A tryptophan on one helix of the pyrin domain-containing protein from Sander lucioperca marks the site addressed here, with acidic residues nearby and a tyrosine on a neighbouring loop. The binder is a 118-residue nanobody (VHH), numbered sequentially rather than by an antibody scheme. All structures and outcomes are computed, not measured, with each design judged at its predicted interface.

Target sequence: MEIPRKVVLGILDDLGADDFEEFKWHLQGVLNDFPAIPKSKLENENRVKTVNTMFQTYGKDTTKVTKIVLENMYQNELAQKLSETMNE

Starting nanobody: EVQLVESGGGLVQAGGSLRLSCAASGSLNDDSLNRWYRQAPGKQRELVASILGRRIITYVDSVKGRFTISRDNAENTLYLQMNSLKPEDTAVYYCWDAKAGLRRVDYWGQGTQVTVSS

Computed backbone of the complex, before any changes:
């Protein structure tokens, strides 16, 4: 099923360049109980590669991690959009 | 592990300016995410401004054009220049620090009071 992957990519595409860099910064730390992604797997990576790395790291929890990061960034409209899209 | 001490608050008339400082006991560097928050009496703490690295700066709409966040990495100090102050800016202002890597614990200052009179 590729719907969650497309949804997360769409969210990252809606972030401007600076916001996308901050998104990647948050992934480098421990988010609640979710492991950090090493800086080397994120720096200079585009949105598609970042999504791939997130799914390799978080699996089924990738959308949950995405929402946590968006909330930590005060991107509340995107966080709500993600929740609404996934719940239908 | 990081201690943060705010200063520069006080009483000022509407239209005036204040510069807040936040001295950090640890290094502030390009890997730091730093923010100013504020909390008015009876309200929830709200974001005012963020800075990540040298260039990634965010403000809430209510302060855009009036407030400027900056960081001096050599002095381990975060600043908030506050111009054109309004009574609705009255709050306790807190600085905040996080580093890439471990972010389980928020590092907060004790706060500095800003009071803007009409």
């Amino acid at each position: 099923m590729e719907i969650p992957r497309k949804v997360v990519l769409g969210i990252l595409d809606d972030l401007g360049a600076d916001d996308f860099e901050e998104f990647k910064w948050h992934l480098q730390g421990v988010l609640n109980d979710f492991p950090a992604i090493p800086k080397s797997k994120l720096e200079n990576e585009n949105r598609v590669k970042t999504v791939n790395t997130m799914f390799q790291t978080y699996g089924k929890d990738t959308t949950k991690v995405t929402k946590i990061v968006l909330e930590n960034m005060y991107q509340n409209e995107l966080a709500q959009k993600l929740s609404e899209t996934m719940n239908e | 592990e990081v201690q943060l001490v705010e200063s520069g608050g006080g009483l000022v008339q509407a239209g005036g300016s204040l510069r807040l400082s936040c001295a950090a006991s640890g290094s502030l560097n390009d890997d730091s995410l730093n923010r100013w928050y504020r909390q008015a009496p009876g309200k929830q703490r709200e974001l005012v401004a963020s800075i990540l690295g040298r260039r990634i700066i965010t403000y809430v709409d209510s302060v855009k054009g009036r407030f400027t966040i900056s960081r001096d990495n050599a002095e381990n100090t975060l600043y908030l220049q506050m111009n054109s102050l309004k009574p609705e800016d009255t709050a306790v202002y807190y600085c905040w620090d996080a580093k890439a890597g471990l972010r389980r614990v928020d590092y907060w200052g004790q706060g500095t009071q800003v009071t803007v009179s009409s």

In the starting design, the current lead at the outset, binder L33, L52 and A100 rest against that tryptophan, target W25. Binder R35, Y37 and L47 gather around target Y74.

The first variant combines I56R in CDR2 with G101L in CDR3. I56 lies against target D18, and G101 shares a backbone hydrogen bond with target Q28. Computed binding goes down sharply. No reliable pose emerges, so the new contacts are unknown and neither replacement can be singled out.

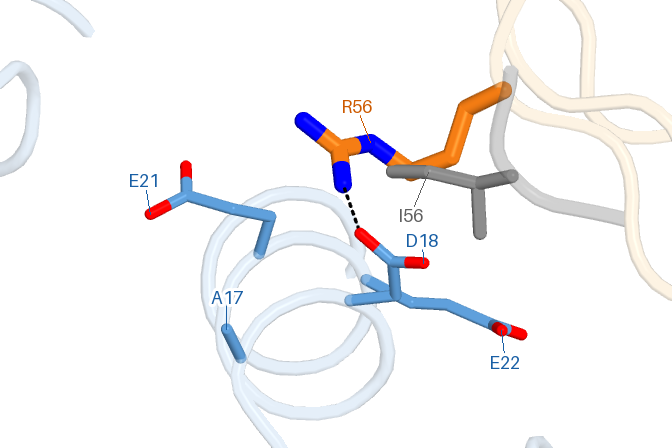
I56R beside target D18, E21 and E22, with the old side chain gray, the new one orange and target residues blue. Only one of the repeated predictions is pictured each time, with dashes for its possible hydrogen bonds; the description keeps to bonds found in a majority of the models.

G101S alone adds a small polar side chain to the glycine that bonds with target Q28. The variant scores far below the current lead. Its placement is uncertain, but the loop may need a backbone conformation or a close approach that only glycine allows.

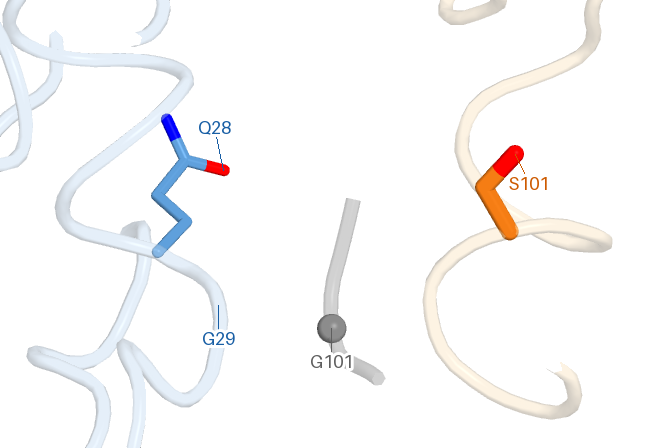
G101S laid onto the earlier design's pose, near target Q28 and G29.

Next, G101A accompanies L33F, which enlarges a CDR1 leucine touching target W25. The pair is predicted to impair binding severely. The complex is poorly defined and the effect of L33F cannot be separated, although every variant that gives position 101 a side chain is consistent with a need for glycine.

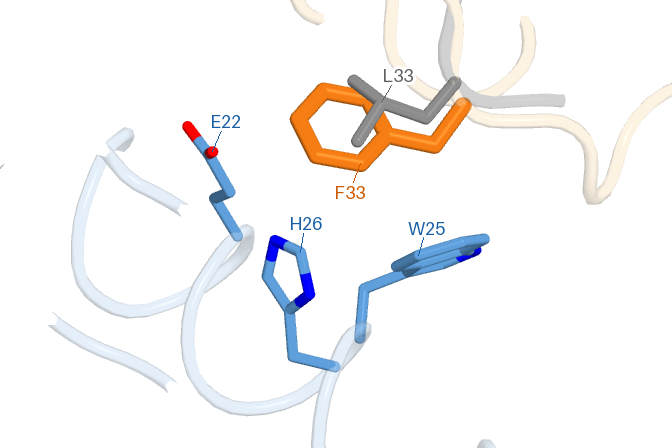
L33F near target E22, W25 and H26.

R35Y in CDR1 is paired with I56V, which shortens the residue touching target D18. R35 forms a salt bridge with target E22, hydrogen-bonds to the N72 backbone and lies against Y74. Computed binding falls steeply, and no dependable pose remains. Tyrosine cannot supply the positive charge for E22, a plausible cause, though I56V may contribute.

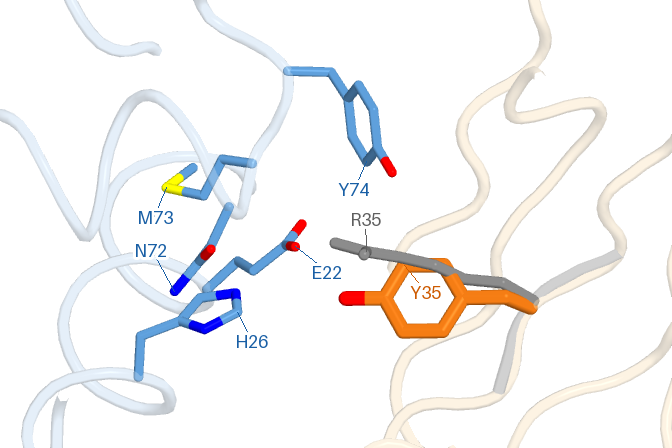
R35Y laid onto the earlier design's pose, near target E22, N72 and Y74.

A98V and R103S both alter CDR3, where A98 only grazes target W25 and R103 only grazes target V30. The variant scores about level with the current lead and is not kept. V98 now sits against W25 while binder A100 loses that contact, S103 makes no lasting contact, and binder L102 gains a backbone hydrogen bond with V30. These gains and losses may roughly cancel.

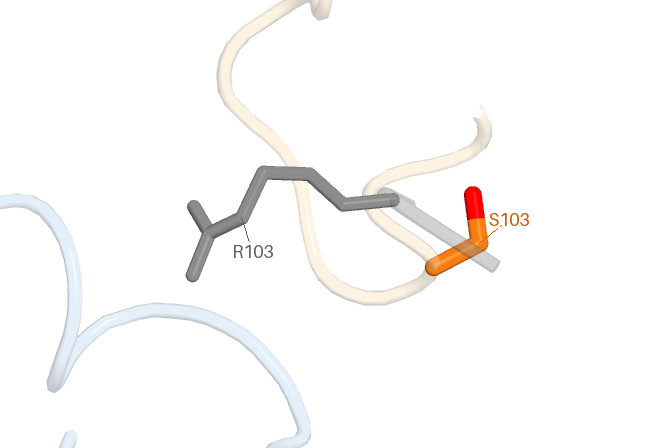
R103S, with the old binder laid onto the new pose and no target residue close enough to draw.

A98V is then combined with L102Y, replacing the alanine that skims target W25 and a CDR3 leucine with no consistent partner. Computed binding goes up, and this variant becomes the current lead. V98 again takes over from A100 against W25. Y102 forms a backbone hydrogen bond with target V30 and lies against V30 and A36. Covering these small nonpolar loop residues with a ring plausibly helps, but neither replacement is tested alone on the starting design.

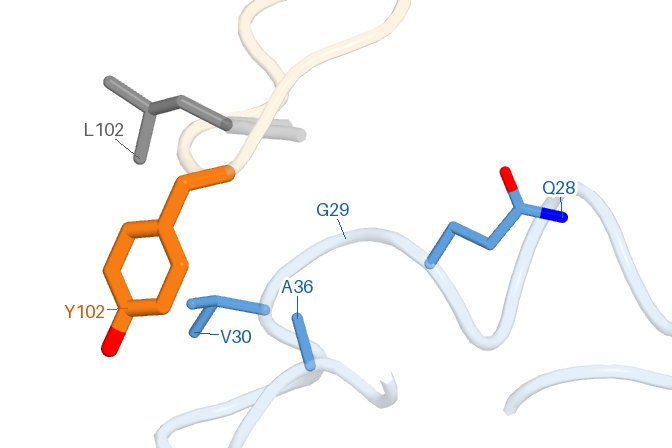
L102Y near target G29, V30 and A36.

S32G removes the side chain of a CDR1 serine that has no persistent contact with the target. The result scores far below the current lead, and its binding mode is unresolved. Contacts do not explain this, though glycine may loosen the loop that presents binder D31 and L33 to target W25.

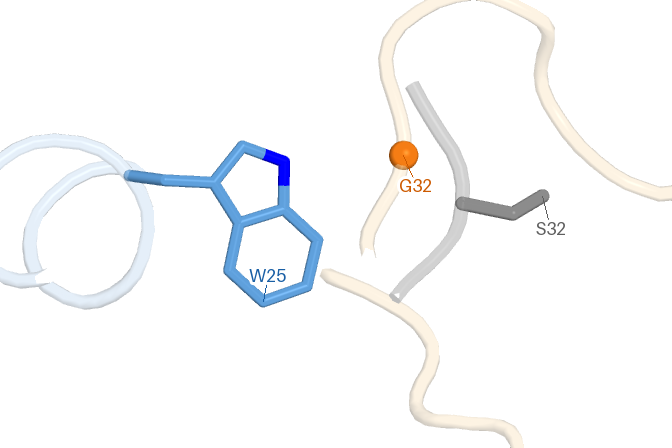
S32G near target W25.

R55L and R104K replace a CDR2 arginine that brushes target D18 and a CDR3 arginine with closer ties. In the current lead, R104 hydrogen-bonds to the backbone of target W25 and lies against W25 and G29. Together they are predicted to impair binding greatly, and the nanobody cannot be placed with confidence. Lysine keeps the charge but lacks the flat guanidinium group that suits an aromatic neighbour. That may matter, as may the loss of charge near D18.

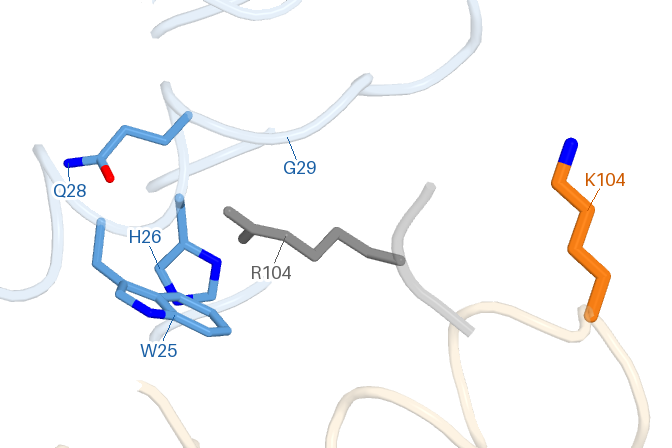
R104K laid onto the earlier design's pose, near target W25 and G29.

L28F enlarges a CDR1 leucine with no regular target contact, while I56T makes the residue against target D18 smaller and more polar. Computed binding drops a long way. Without a trustworthy pose, a disturbed CDR1 cannot be distinguished from poorer packing at D18.

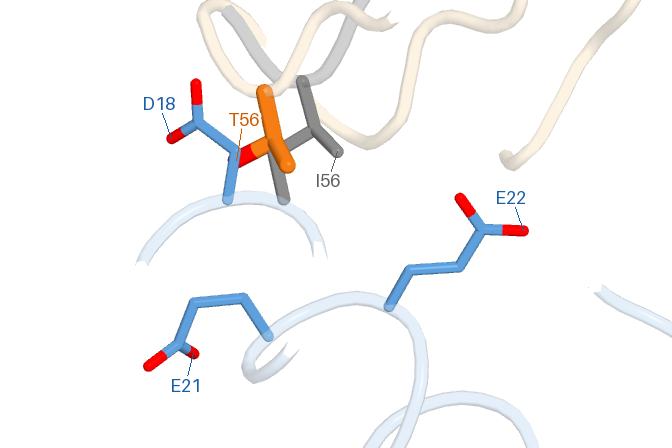
I56T near target D18, E21 and E22.

L33K and L52G change two leucines that flank target W25, with L52 in CDR2 also touching E22. The variant scores far below the current lead and has no well-defined pose. Adding a charge at one position and removing the side chain at the other probably strips the tryptophan of nonpolar cover, but the share of each is unknown.

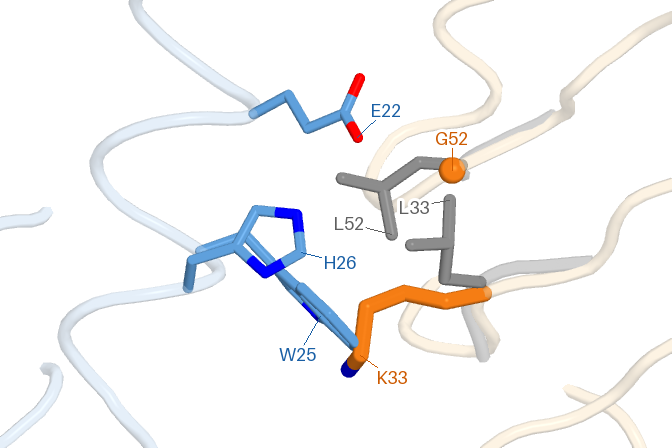
L33K and L52G laid onto the earlier design's pose, near target E22, W25 and H26.

R35S on its own shortens the arginine that reaches target E22, N72 and Y74. It is predicted to impair binding heavily. The pose becomes uncertain, as in the variant carrying R35Y. Neither serine nor tyrosine can form the salt bridge, which suggests that this position needs a long, positively charged side chain.

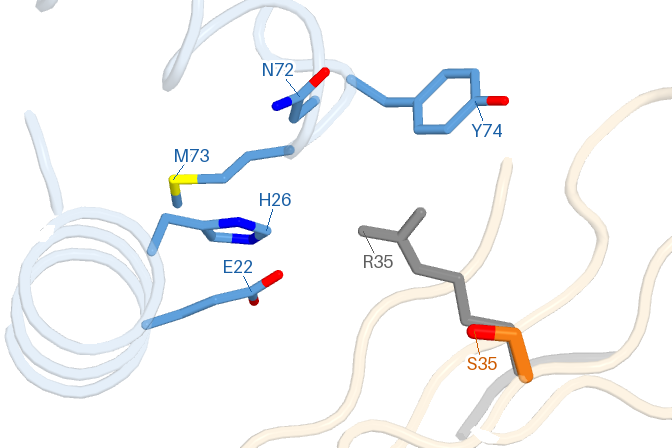
R35S near target E22, N72 and Y74.

R55Y and I56V alter adjacent CDR2 residues, the first lightly touching target D18 and the second resting against it. Computed binding goes down by a wide margin. Y55 and V56 keep much the same contacts, so these do not account for the loss. Removing a positive charge near an acidic patch is one possible reason.

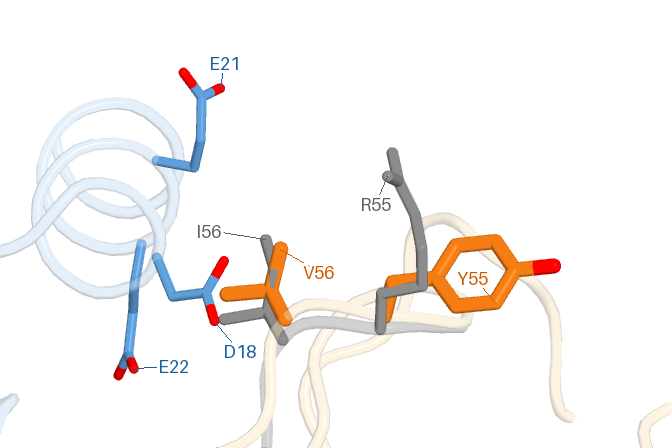
R55Y and I56V near target D18, E21 and E22.

D31I puts a nonpolar residue in place of a CDR1 aspartate that makes a backbone hydrogen bond to target W25. Its starting salt bridge with target K39 is no longer evident in the current lead. The variant scores far below that lead. The backbone bond survives, but binder Y102 loses touch with target A36. The aspartate may help position the loops or complement the nearby lysine.

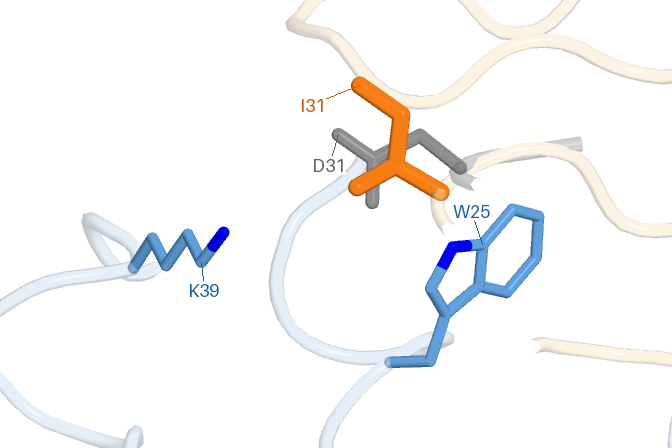
D31I near target W25 and K39.

Y102F removes only the hydroxyl from the tyrosine that lies against target V30 and A36 and bonds to V30 through its backbone. Computed binding falls sharply, leaving no credible pose. The hydroxyl has no identified partner on the target, so the contacts leave this unexplained, but a ring alone appears insufficient.

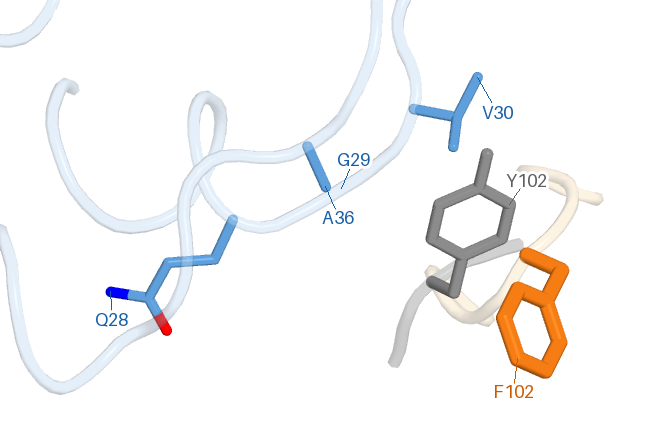
Y102F near target G29, V30 and A36.

R103Y replaces a CDR3 arginine that has no stable target contact in the current lead. It is predicted to improve binding and is carried forward. Y103 settles against target V30, which Y102 also touches. A broad, uncharged ring probably covers this valine better than a flexible arginine or the small serine tried earlier.

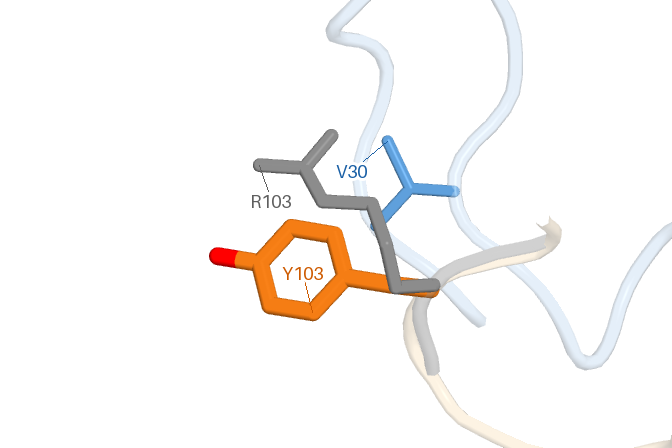
R103Y beside target V30.

L52R introduces a long, charged side chain where leucine lies against target E22 and W25. The variant scores far below the current lead, and no convincing pose is found. Although arginine might pair with E22, this result and the variant carrying L52G both suggest that compact nonpolar packing matters more here.

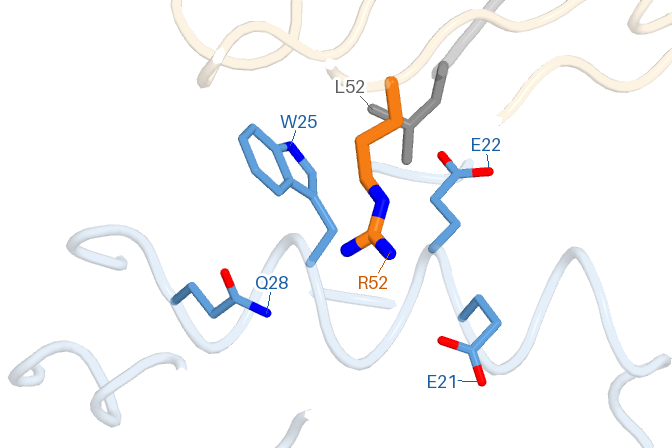
L52R near target E21, E22 and W25.

The best design overall carries A98V, L102Y and R103Y, all in CDR3. It scores far above the starting nanobody, and its predicted interface is of moderate confidence.

Final nanobody: EVQLVESGGGLVQAGGSLRLSCAASGSLNDDSLNRWYRQAPGKQRELVASILGRRIITYVDSVKGRFTISRDNAENTLYLQMNSLKPEDTAVYYCWDVKAGYYRVDYWGQGTQVTVSS

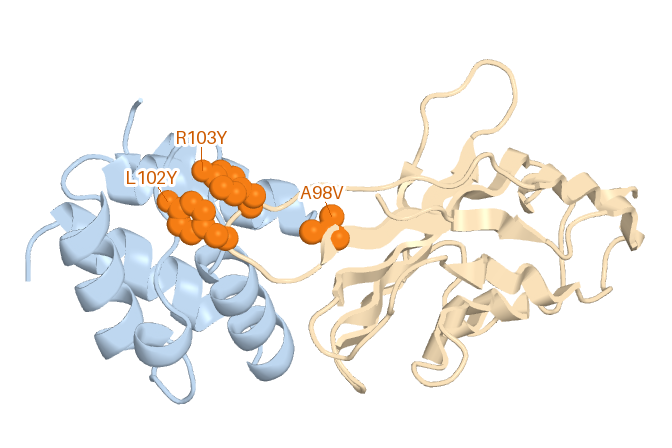
The whole final complex, with the target pale blue, the binder pale orange and side chains that differ from the start as orange spheres.

For this target, the predictions favor surrounding W25 with nonpolar side chains at binder positions 33, 52 and 98, with R104 alongside and the backbone hydrogen bond from D31 in place. They favor arginine at 35 to reach target E22, N72 and Y74, with framework Y37 and L47, neither of them varied, also meeting Y74. Tyrosines at 102 and 103 suit target V30, and Y102 extends to A36. Binder I56 covers target D18, although it is only ever replaced in combination, as are L33, R55 and R104. The predictions argue against removing the charge at 31 or 35, placing arginine at 52, dropping the hydroxyl at 102, or changing S32 to glycine. They also favor keeping G101, which tolerates not even serine in the starting design.